# An antibody Fv against a Lewinellaceae bacteriocin immunity protein

A phenylalanine on the first helix of this Lewinellaceae bacteriocin immunity protein offers an antibody a broad aromatic surface, surrounded by aliphatic side chains and a few glutamines. All structures and binding effects described here come from computer prediction, not from experiments.

Target sequence: MSINEILQAQFLEVVENQLRMDDPAETRLTLERLEQAGYSRQDSKKMISACVAVAIADTLSSNEPFDEARYIKNLNRLPDLPE

Starting Fv: VH: QVQLPESGPRLVKPSETLSLTCSVSGESIFSSGHLWTWIRQHPGKGLEWIGNIFGKGLTDYSPSLKTRLTISIDTSKNQFYLRLNSATAADTAVYYCARTTILFSFLTFEGLVKEVWGQGTTVTVSS VL: DIVMTQSPLSLPVTPGEPASISCRSSQSLLFFLGFNLLDWYLQKPGQSPQLLIYLASFRESGVPDRFSGSGSGTYFTLKISRVEAEDVGVYYCMQLLQDPPTFGQGTKVEIK

Backbone model:
């Protein structure tokens, strides 16, 4: 398993944990919205995982705590790319 | 402190099997989230990735070595292994084992990458 | 295979001065927005390689802040703001986007 595959799996696992804990609830709401818009469950989770990747990259680069408001804003932008 | 000493025969004859052991001390090799890698460095040259093992058996091998290469793990001995069949002079190198750890916290969205290398062991393939 | 090309291959330095090493990949290393799968290593004389910078720009713990990485896509730079004598050795970039992971040829940094 490559580093690329490990990172991808870890980002998806974050999405799965958020859904399991319903925290933040916005992850579940976003998944439901994307599925209602016609995206598969798998593709919807992959799009959400891109928001996870951006949040992790921001935290690592800024040395600031997790910015939940920005994460939720990016979830609401899907299927447009996070910022 | 995690340490990864490499061991094995220093001289291997052509056509024989090159076999190396990486012994893990200071942590359990069974711990999740670790990638166990072999890398080599040919005399006077740069680094070449050989392959890795993730978990209990998910291996990934260099395409140029794949047909001759086996990487395995023994959690009871806290070791992982390199076997390279049909050795040639081109396999002469310093061999390193390494552990890469990638940890992400889903509560804080923090990540940590740490990597530990062994000291290296020189293997010469010669008549 | 992704080819990694370093420049310069030899870099004589004076302690206290800045140094810069570049690494170019034959194809983009961008994985997700903000992530480039490019690491930097230092191999000091007589030692095994050590990770300095992971994912193009993040320092591993314990690496002095005089080391910084930057770049995206196909062109990456490692900078040392003030070179110290202990910084001598061979620097390697490595891509981990595609198998097999591949290293640059190395840049030998030595005191003038």
């Amino acid at each position: 398993m490559s580093i690329n595959e490990i990172l991808q799996a870890q980002f998806l696992e974050v999405v799965e944990n958020q859904l399991r804990m319903d925290d933040p609830a916005e992850t579940r709401l976003t998944l439901e919205r994307l599925e209602q818009a016609g995206y598969s469950r798998q593709d919807s989770k992959k799009m959400i995982s891109a928001c996870v990747a951006v949040a992790i990259a921001d935290t690592l680069s800024s040395n600031e705590p997790f910015d939940e408001a920005r994460y939720i804003k990016n979830l609401n932008r899907l299927p447009d790319l996070p910022e | 402190q995690v340490q990864l000493p490499e061991s094995g025969p220093r001289l291997v004859k052509p056509s024989e099997t090159l076999s190396l052991t990486c012994s893990v001390s200071g942590e359990s090799i069974f711990s999740s989230g670790h990638l166990w890698t072999w890398i080599r460095q040919h005399p006077g040259k740069g680094l070449e990735w050989i392959g890795n093992i993730f978990g209990k058996g998910l291996t990934d091998y260099s395409p140029s070595l794949k047909t001759r290469l086996t990487i395995s793990i023994d959690t009871s001995k806290n070791q992982f292994y390199l076997r390279l069949n049909s050795a040639t002079a081109a396999d002469t190198a310093v061999y390193y084992c390494a552990r890469t750890t990638i940890l992400f916290s889903f509560l804080t969205f923090e990540g940590l990458v740490k990597e530990v290398w062994g000291q290296g062991t020189t293997v010469t393939v010669s008549s | 295979d992704i080819v990694m090309t370093q420049s310069p291959l030899s870099l004589p330095v004076t302690p206290g001065e800045p140094a810069s090493i570049s690494c170019r990949s034959s194809q983009s290393l961008l994985f997700f927005l903000g992530f480039n799968l490019l690491d930097w290593y230092l191999q000091k004389p007589g030692q095994s390689p050590q990770l300095l910078i992971y994912l193009a720009s993040f320092r591993e713990s314990g690496v002095p802040d005089r080391f910084s990485g930057s770049g995206s896509g196909t062109y990456f730079t490692l900078k040392i703001s003030r070179v110290e004598a202990e910084d001598v050795g061979v620097y390697y970039c490595m891509q981990l986007l595609q198998d097999p992971p591949t290293f640059g040829q190395g840049t030998k940094v030595e005191i003038k």

Numbering runs sequentially along each chain. Antibody residues carry a VH or VL label, and unlabelled residues belong to the target.

That phenylalanine, F11, initially meets VH F104, VL F32 and VL F35. CDR-H3 also reaches a hydrophobic patch formed by V52, A55, I56 and F66, while CDR-H2 covers M1 and I6. Each design is built on and compared with the template, meaning the best design so far.

## CDR-H3 and its surroundings

The first design replaces F to W at position 104 and F to L at position 109 in VH, and F to P at position 35 in VL. Predicted binding is reduced. The original rings meet F11, I56 and their neighbours, and the new complex cannot be modelled reliably. Disturbing several central contacts together may be too much.

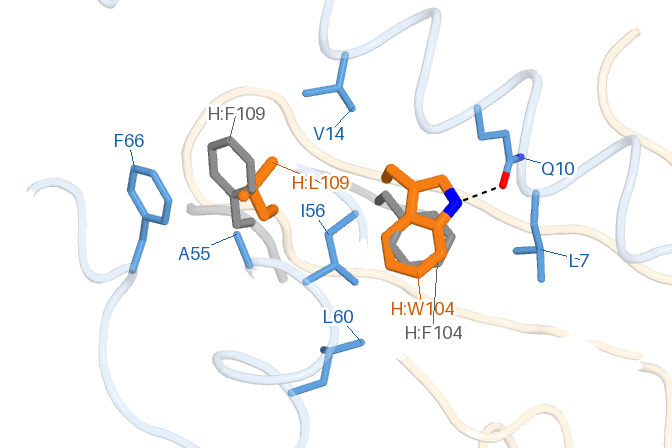
VH F to W at position 104 and F to L at position 109 near L7, Q10, I56 and F66, with old side chains gray, new ones orange and target residues blue. The close-ups each come from a single predicted structure, whose polar contacts are dashed; the text counts only contacts that most of the models share.

The next design has F to I at position 54, T to I at position 100 and F to A at position 109 in VH, with D to H at position 99 in VL. Again predicted binding is reduced, and no dependable pose emerges. Alanine probably cannot fill the patch that VH F109 covers, though the ring against M1 and I6 is also gone.

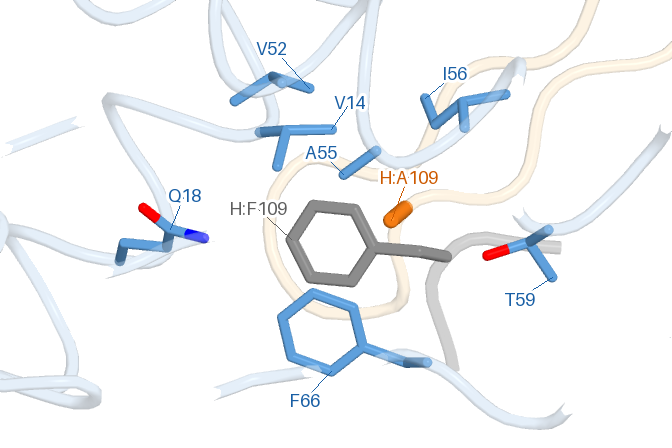
VH F to A at position 109, overlaid on the template's pose beside V52, A55, I56 and F66.

Pairing I to L at position 102 in VH with L to S at position 96 in VL leaves predicted binding essentially unchanged. VH L102 gives up I3 and I6 but keeps L7 and the backbone hydrogen bond to Q10. VL S96 still touches I3, suggesting that a large side chain is unnecessary there. The template stays.

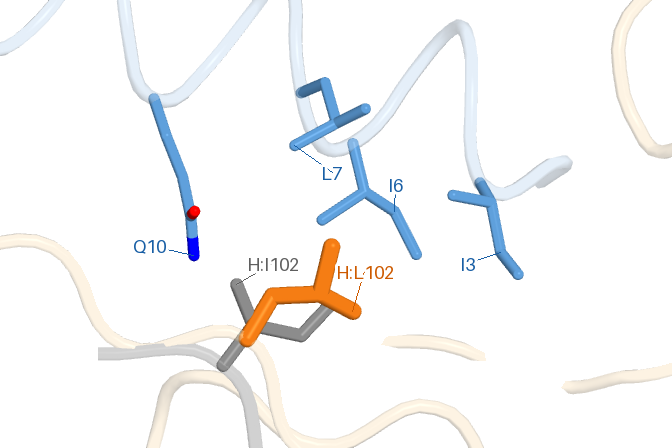
VH I to L at position 102, with I3, I6, L7 and Q10.

With G to A at position 33 and F to P at position 106, both in VH, predicted binding is improved. VH A33 only grazes Q10. The proline trades V14 for M21, keeps N17 and makes a backbone hydrogen bond to Q18, while VH L107 reaches D23. Proline restricts the backbone and may hold the loop in a useful shape. Both replacements enter the template.

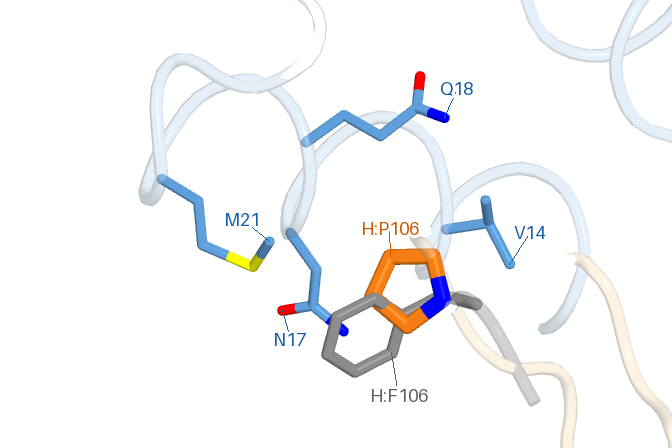
VH F to P at position 106, with V14, N17, Q18 and M21.

Next come F to M at position 109 in VH and G to R at position 34 in VL. Predicted binding is improved, and both are kept. Flexible methionine covers the same hydrophobic patch as the ring. Where glycine has no steady contact, VL R34 lies against V54 and A57 and forms a salt bridge with D58. These additions plausibly outweigh its closeness to the positive R70.

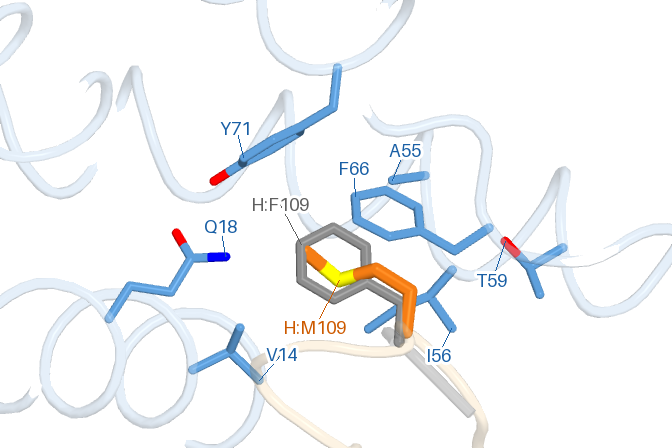
VH F to M at position 109, with V14, A55, I56, F66 and Y71.

Another design combines L to I at position 35, L to Y at position 58 and P to F at position 106 in VH with D to F at position 99 in VL. Predicted binding is sharply reduced. VH F106 turns toward F66 and Y71, abandoning N17, Q18 and M21. VH I35 loses I3, and VH Y58 and VL F99 let go of M1 and S2, so the damage may be shared.

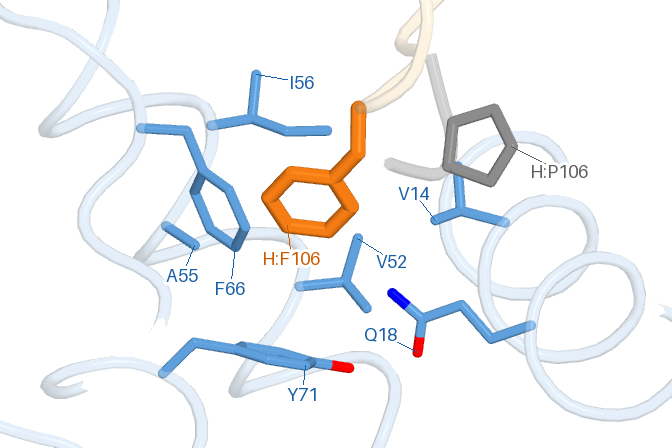
VH P to F at position 106, with V14, Q18, F66 and Y71.

## The light chain and the central helices

After G to L at position 111 in VH and F to W at position 31 in VL, predicted binding is improved. The leucine reaches L7, I56 and L60, where glycine only brushes L60. Tryptophan keeps N4, L7 and Q8 and extends to F11. Better hydrophobic filling seems to offset VH F104 leaving L7 and F11 and VH I102 losing its bond to Q10. This becomes the template.

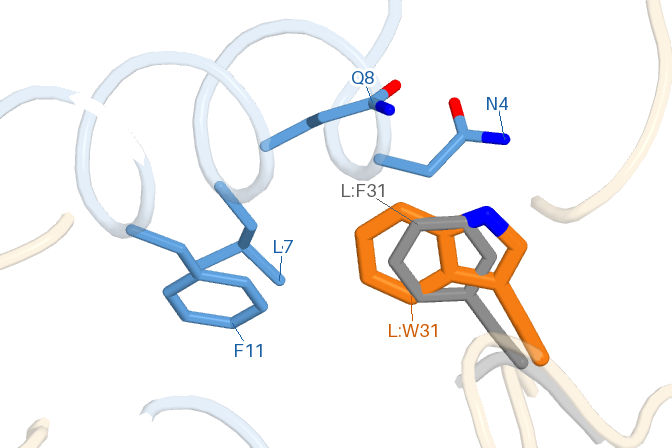
VL F to W at position 31, with N4, L7, Q8 and F11.

For L to A at position 107 in VH with L to V at position 96 in VL, predicted binding is about the same. Both VH side chains merely skim F66, and both VL side chains touch I3. Neither replacement is kept.

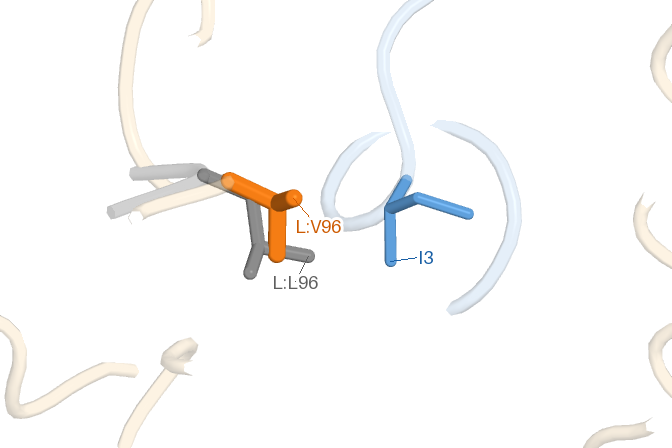
VL L to V at position 96, beside I3.

N to R at position 52 in VH accompanies L to E at position 33 in VL, and predicted binding is reduced. The arginine preserves the hydrogen bond to the M1 backbone. Glutamate, however, largely gives up the leucine's contact with L81 and P82, nonpolar residues that probably suit a charge poorly. VH L111 also loses L7.

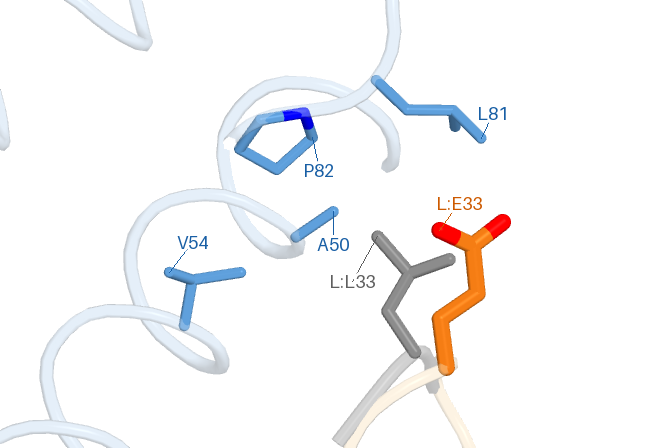
VL L to E at position 33, with V54, L81 and P82.

The following design takes F to N at position 104 in VH, plus F to Y at position 35 and F to Q at position 58 in VL. Predicted binding is improved. Each added polar group finds a partner: VH N104 hydrogen-bonds to Q10 and E13, VL Y35 to the backbone of A53 and A57, and VL Q58 to that of L60. The tyrosine also retains ring contact with F11. All three are carried forward, their separate contributions unknown.

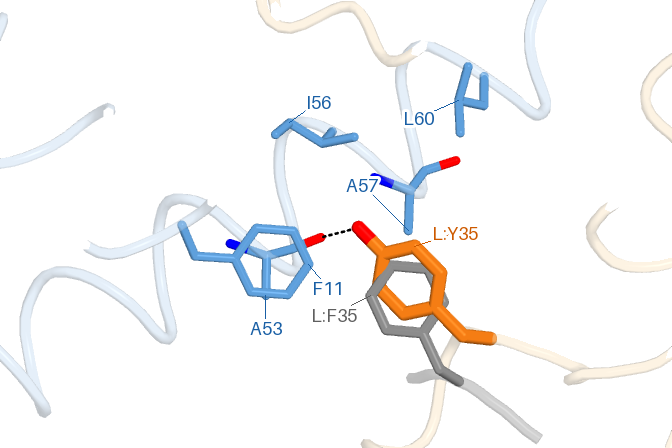
VL F to Y at position 35, with F11, A53, I56 and A57.

## CDR-H2 and the rim of the site

With F to Y at position 54 and D to S at position 60 in VH, predicted binding is effectively unchanged. Tyrosine covers M1 and I6 as phenylalanine does, and VH residue 60 stays marginal. The template is retained.

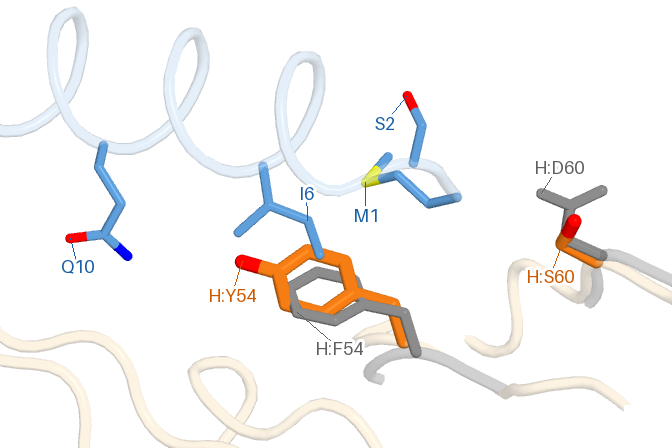
VH F to Y at position 54 and D to S at position 60, with M1, S2 and I6.

F to V at position 54 and T to F at position 108 in VH come with Q to W at position 58 in VL. Predicted binding is reduced. The short valine loses I6 and scarcely reaches M1, while VH F108 remains at the fringe of T59 and F66. VL W58 gains A57 but forfeits the hydrogen bond to L60. The added rings apparently fail to compensate.

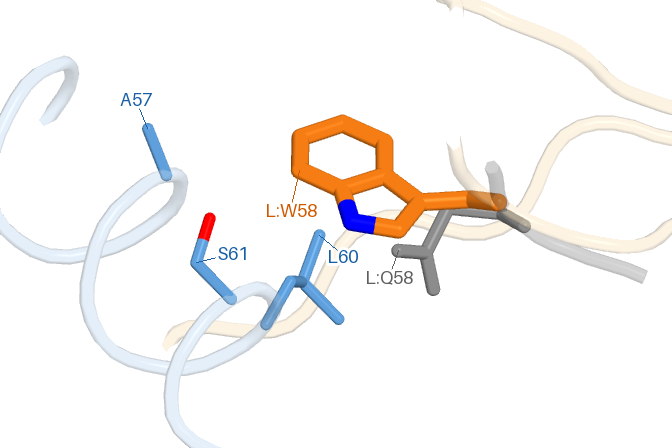
VL Q to W at position 58, with A57, L60 and S61.

When F to L at position 54 in VH joins F to L at position 32 in VL, predicted binding is greatly reduced. The rings cover M1 and I6 at one edge and A50 and A53 at another, whereas neither leucine holds a steady contact. The pose shifts, suggesting that these edges help position the Fv.

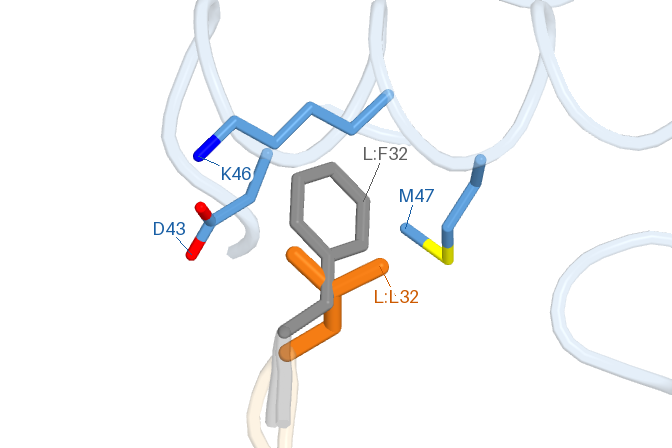
VL F to L at position 32, with the template overlaid on the new pose near D43, K46 and M47.

The next pair is N to L at position 52 in VH and F to W at position 32 in VL. Here predicted binding is reduced. VH L52 is as peripheral as the asparagine in this comparison. VL W32 keeps A50 but loses A53, perhaps fitting the shallow surface poorly, and VH contacts with I6, L7 and E13 also disappear.

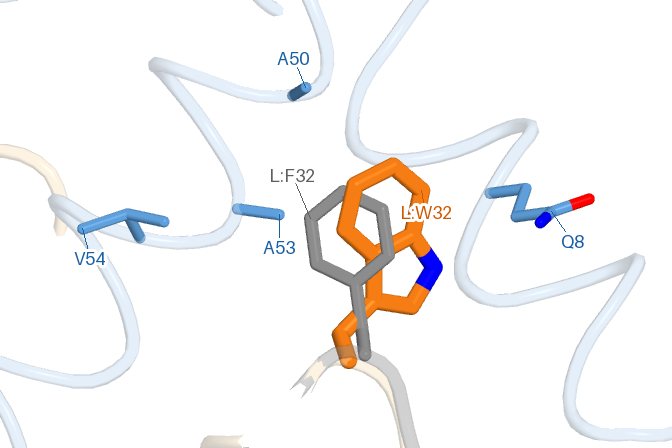
VL F to W at position 32, with Q8, A50, A53 and V54.

## Around F11, Q10 and M1

Three VL replacements, W to S at position 31, Y to E at position 35 and Q to E at position 58, give a design whose predicted binding is severely reduced. Its placement on the target is uncertain. Two rings that meet F11 are removed, and negative charges are introduced where the template faces A57 and L60, near the acidic D58. Either could be costly.

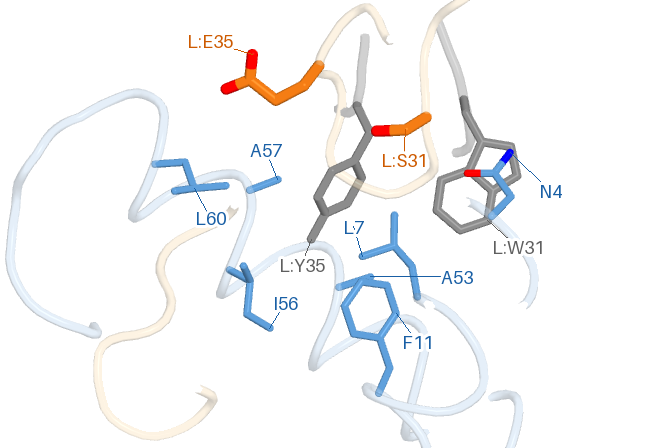
VL W to S at position 31 and Y to E at position 35, with L7, F11, A53 and A57.

I to V at position 102 and N to T at position 104 in VH are combined with F to M at position 32 and L to T at position 96 in VL. Predicted binding is improved. VH V102 loses I3 but keeps I6 and Q10. VH T104 leaves E13 and V14 and bonds to Q10 through both backbone and side chain. VL M32 adds F11 to A50 and A53, and VL T96 retains I3. A closer fit around Q10 and F11 may explain the gain, and all four join the template.

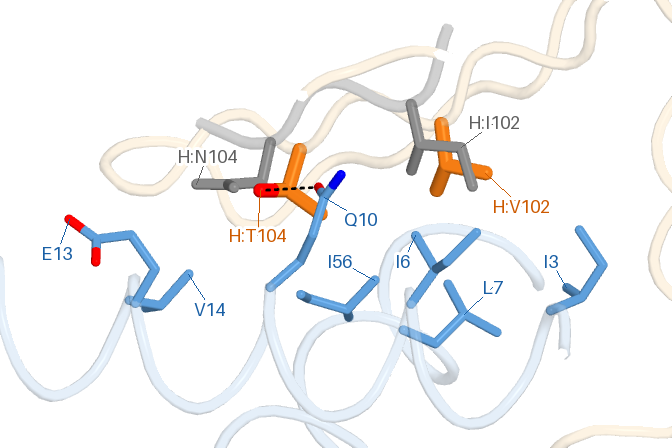
VH I to V at position 102 and N to T at position 104, with I6, Q10, E13 and V14.

With N to A at position 52, F to L at position 54 and T to N at position 104 in VH, and L to F at position 97 in VL, predicted binding is strongly reduced. No trustworthy pose is found. The side chains that hydrogen-bond to M1 and cover I6 are both replaced, as are residues bonding to Q10 and N4. Since VH N104 serves in an earlier template, the CDR-H2 changes are the likelier suspects.

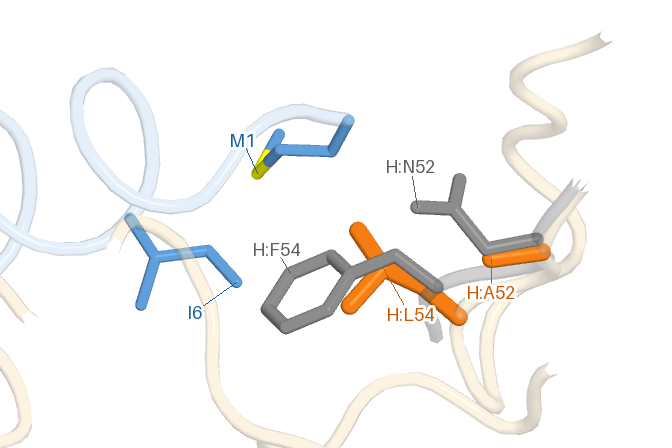
VH F to L at position 54 and N to A at position 52, overlaid on the template's pose beside M1 and I6.

Four VH replacements follow: F to Y at position 54, L to I at position 58, D to S at position 60 and E to T at position 110. Predicted binding is improved, and all are kept. VH Y54 retains M1 and I6, VH I58 sits more firmly against M1, and VH S60 and T110 stay peripheral. VH L111 gains F11, while VH M109 loses V14, A55 and Y71. The earlier neutral result for VH Y54 with S60 points toward the other replacements or the combination, but the contacts do not settle this.

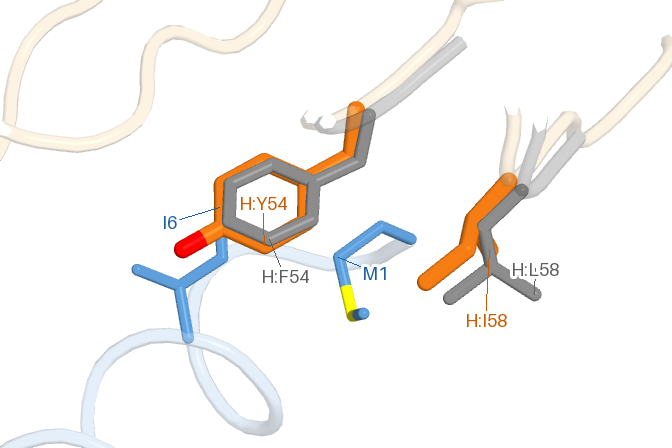
VH F to Y at position 54 and L to I at position 58, with M1 and I6.

## The whole interface

This last design is the best overall, with a confidently modelled interface and predicted binding greatly improved over the start.

Final Fv: VH: QVQLPESGPRLVKPSETLSLTCSVSGESIFSSAHLWTWIRQHPGKGLEWIGNIYGKGITSYSPSLKTRLTISIDTSKNQFYLRLNSATAADTAVYYCARTTVLTSPLTMTLLVKEVWGQGTTVTVSS VL: DIVMTQSPLSLPVTPGEPASISCRSSQSLLWMLRYNLLDWYLQKPGQSPQLLIYLASQRESGVPDRFSGSGSGTYFTLKISRVEAEDVGVYYCMQTLQDPPTFGQGTKVEIK

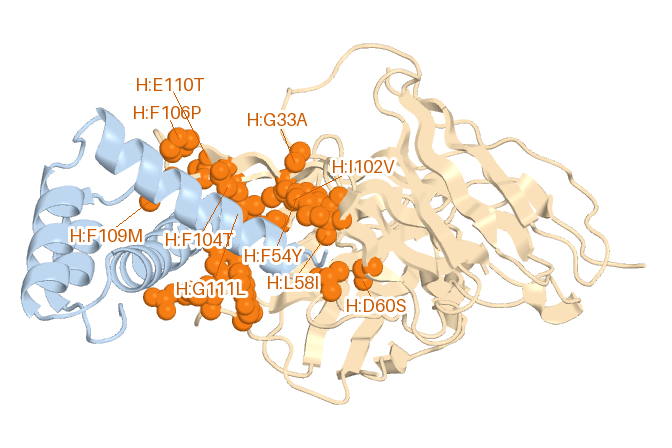
The final complex, with the target pale blue, the Fv pale orange and side chains that differ from the start as orange spheres.

The predictions favor enclosing F11 with large side chains, here VL W31, VL Y35 and VH L111, and covering V52, I56 and F66 with VH M109. They favor an aromatic ring at VH position 54 over M1 and I6, methionine or phenylalanine at VL position 32, a hydrophobic residue at VL position 33, and proline at VH position 106.

Polar groups are favored where they have partners: VH T104 and the backbone of VH V102 at Q10, VH N52 at the M1 backbone, the VL Y35 hydroxyl at the backbone of A53 and A57, and VL R34 at D58. VL position 96 tolerates several smaller side chains.

Because replacements always come in groups, these preferences are inferences. The predictions argue against aliphatic residues at VH position 54, leucine or alanine at VH position 109, stripping the VL rings from F11, and placing glutamate against the target's nonpolar surfaces.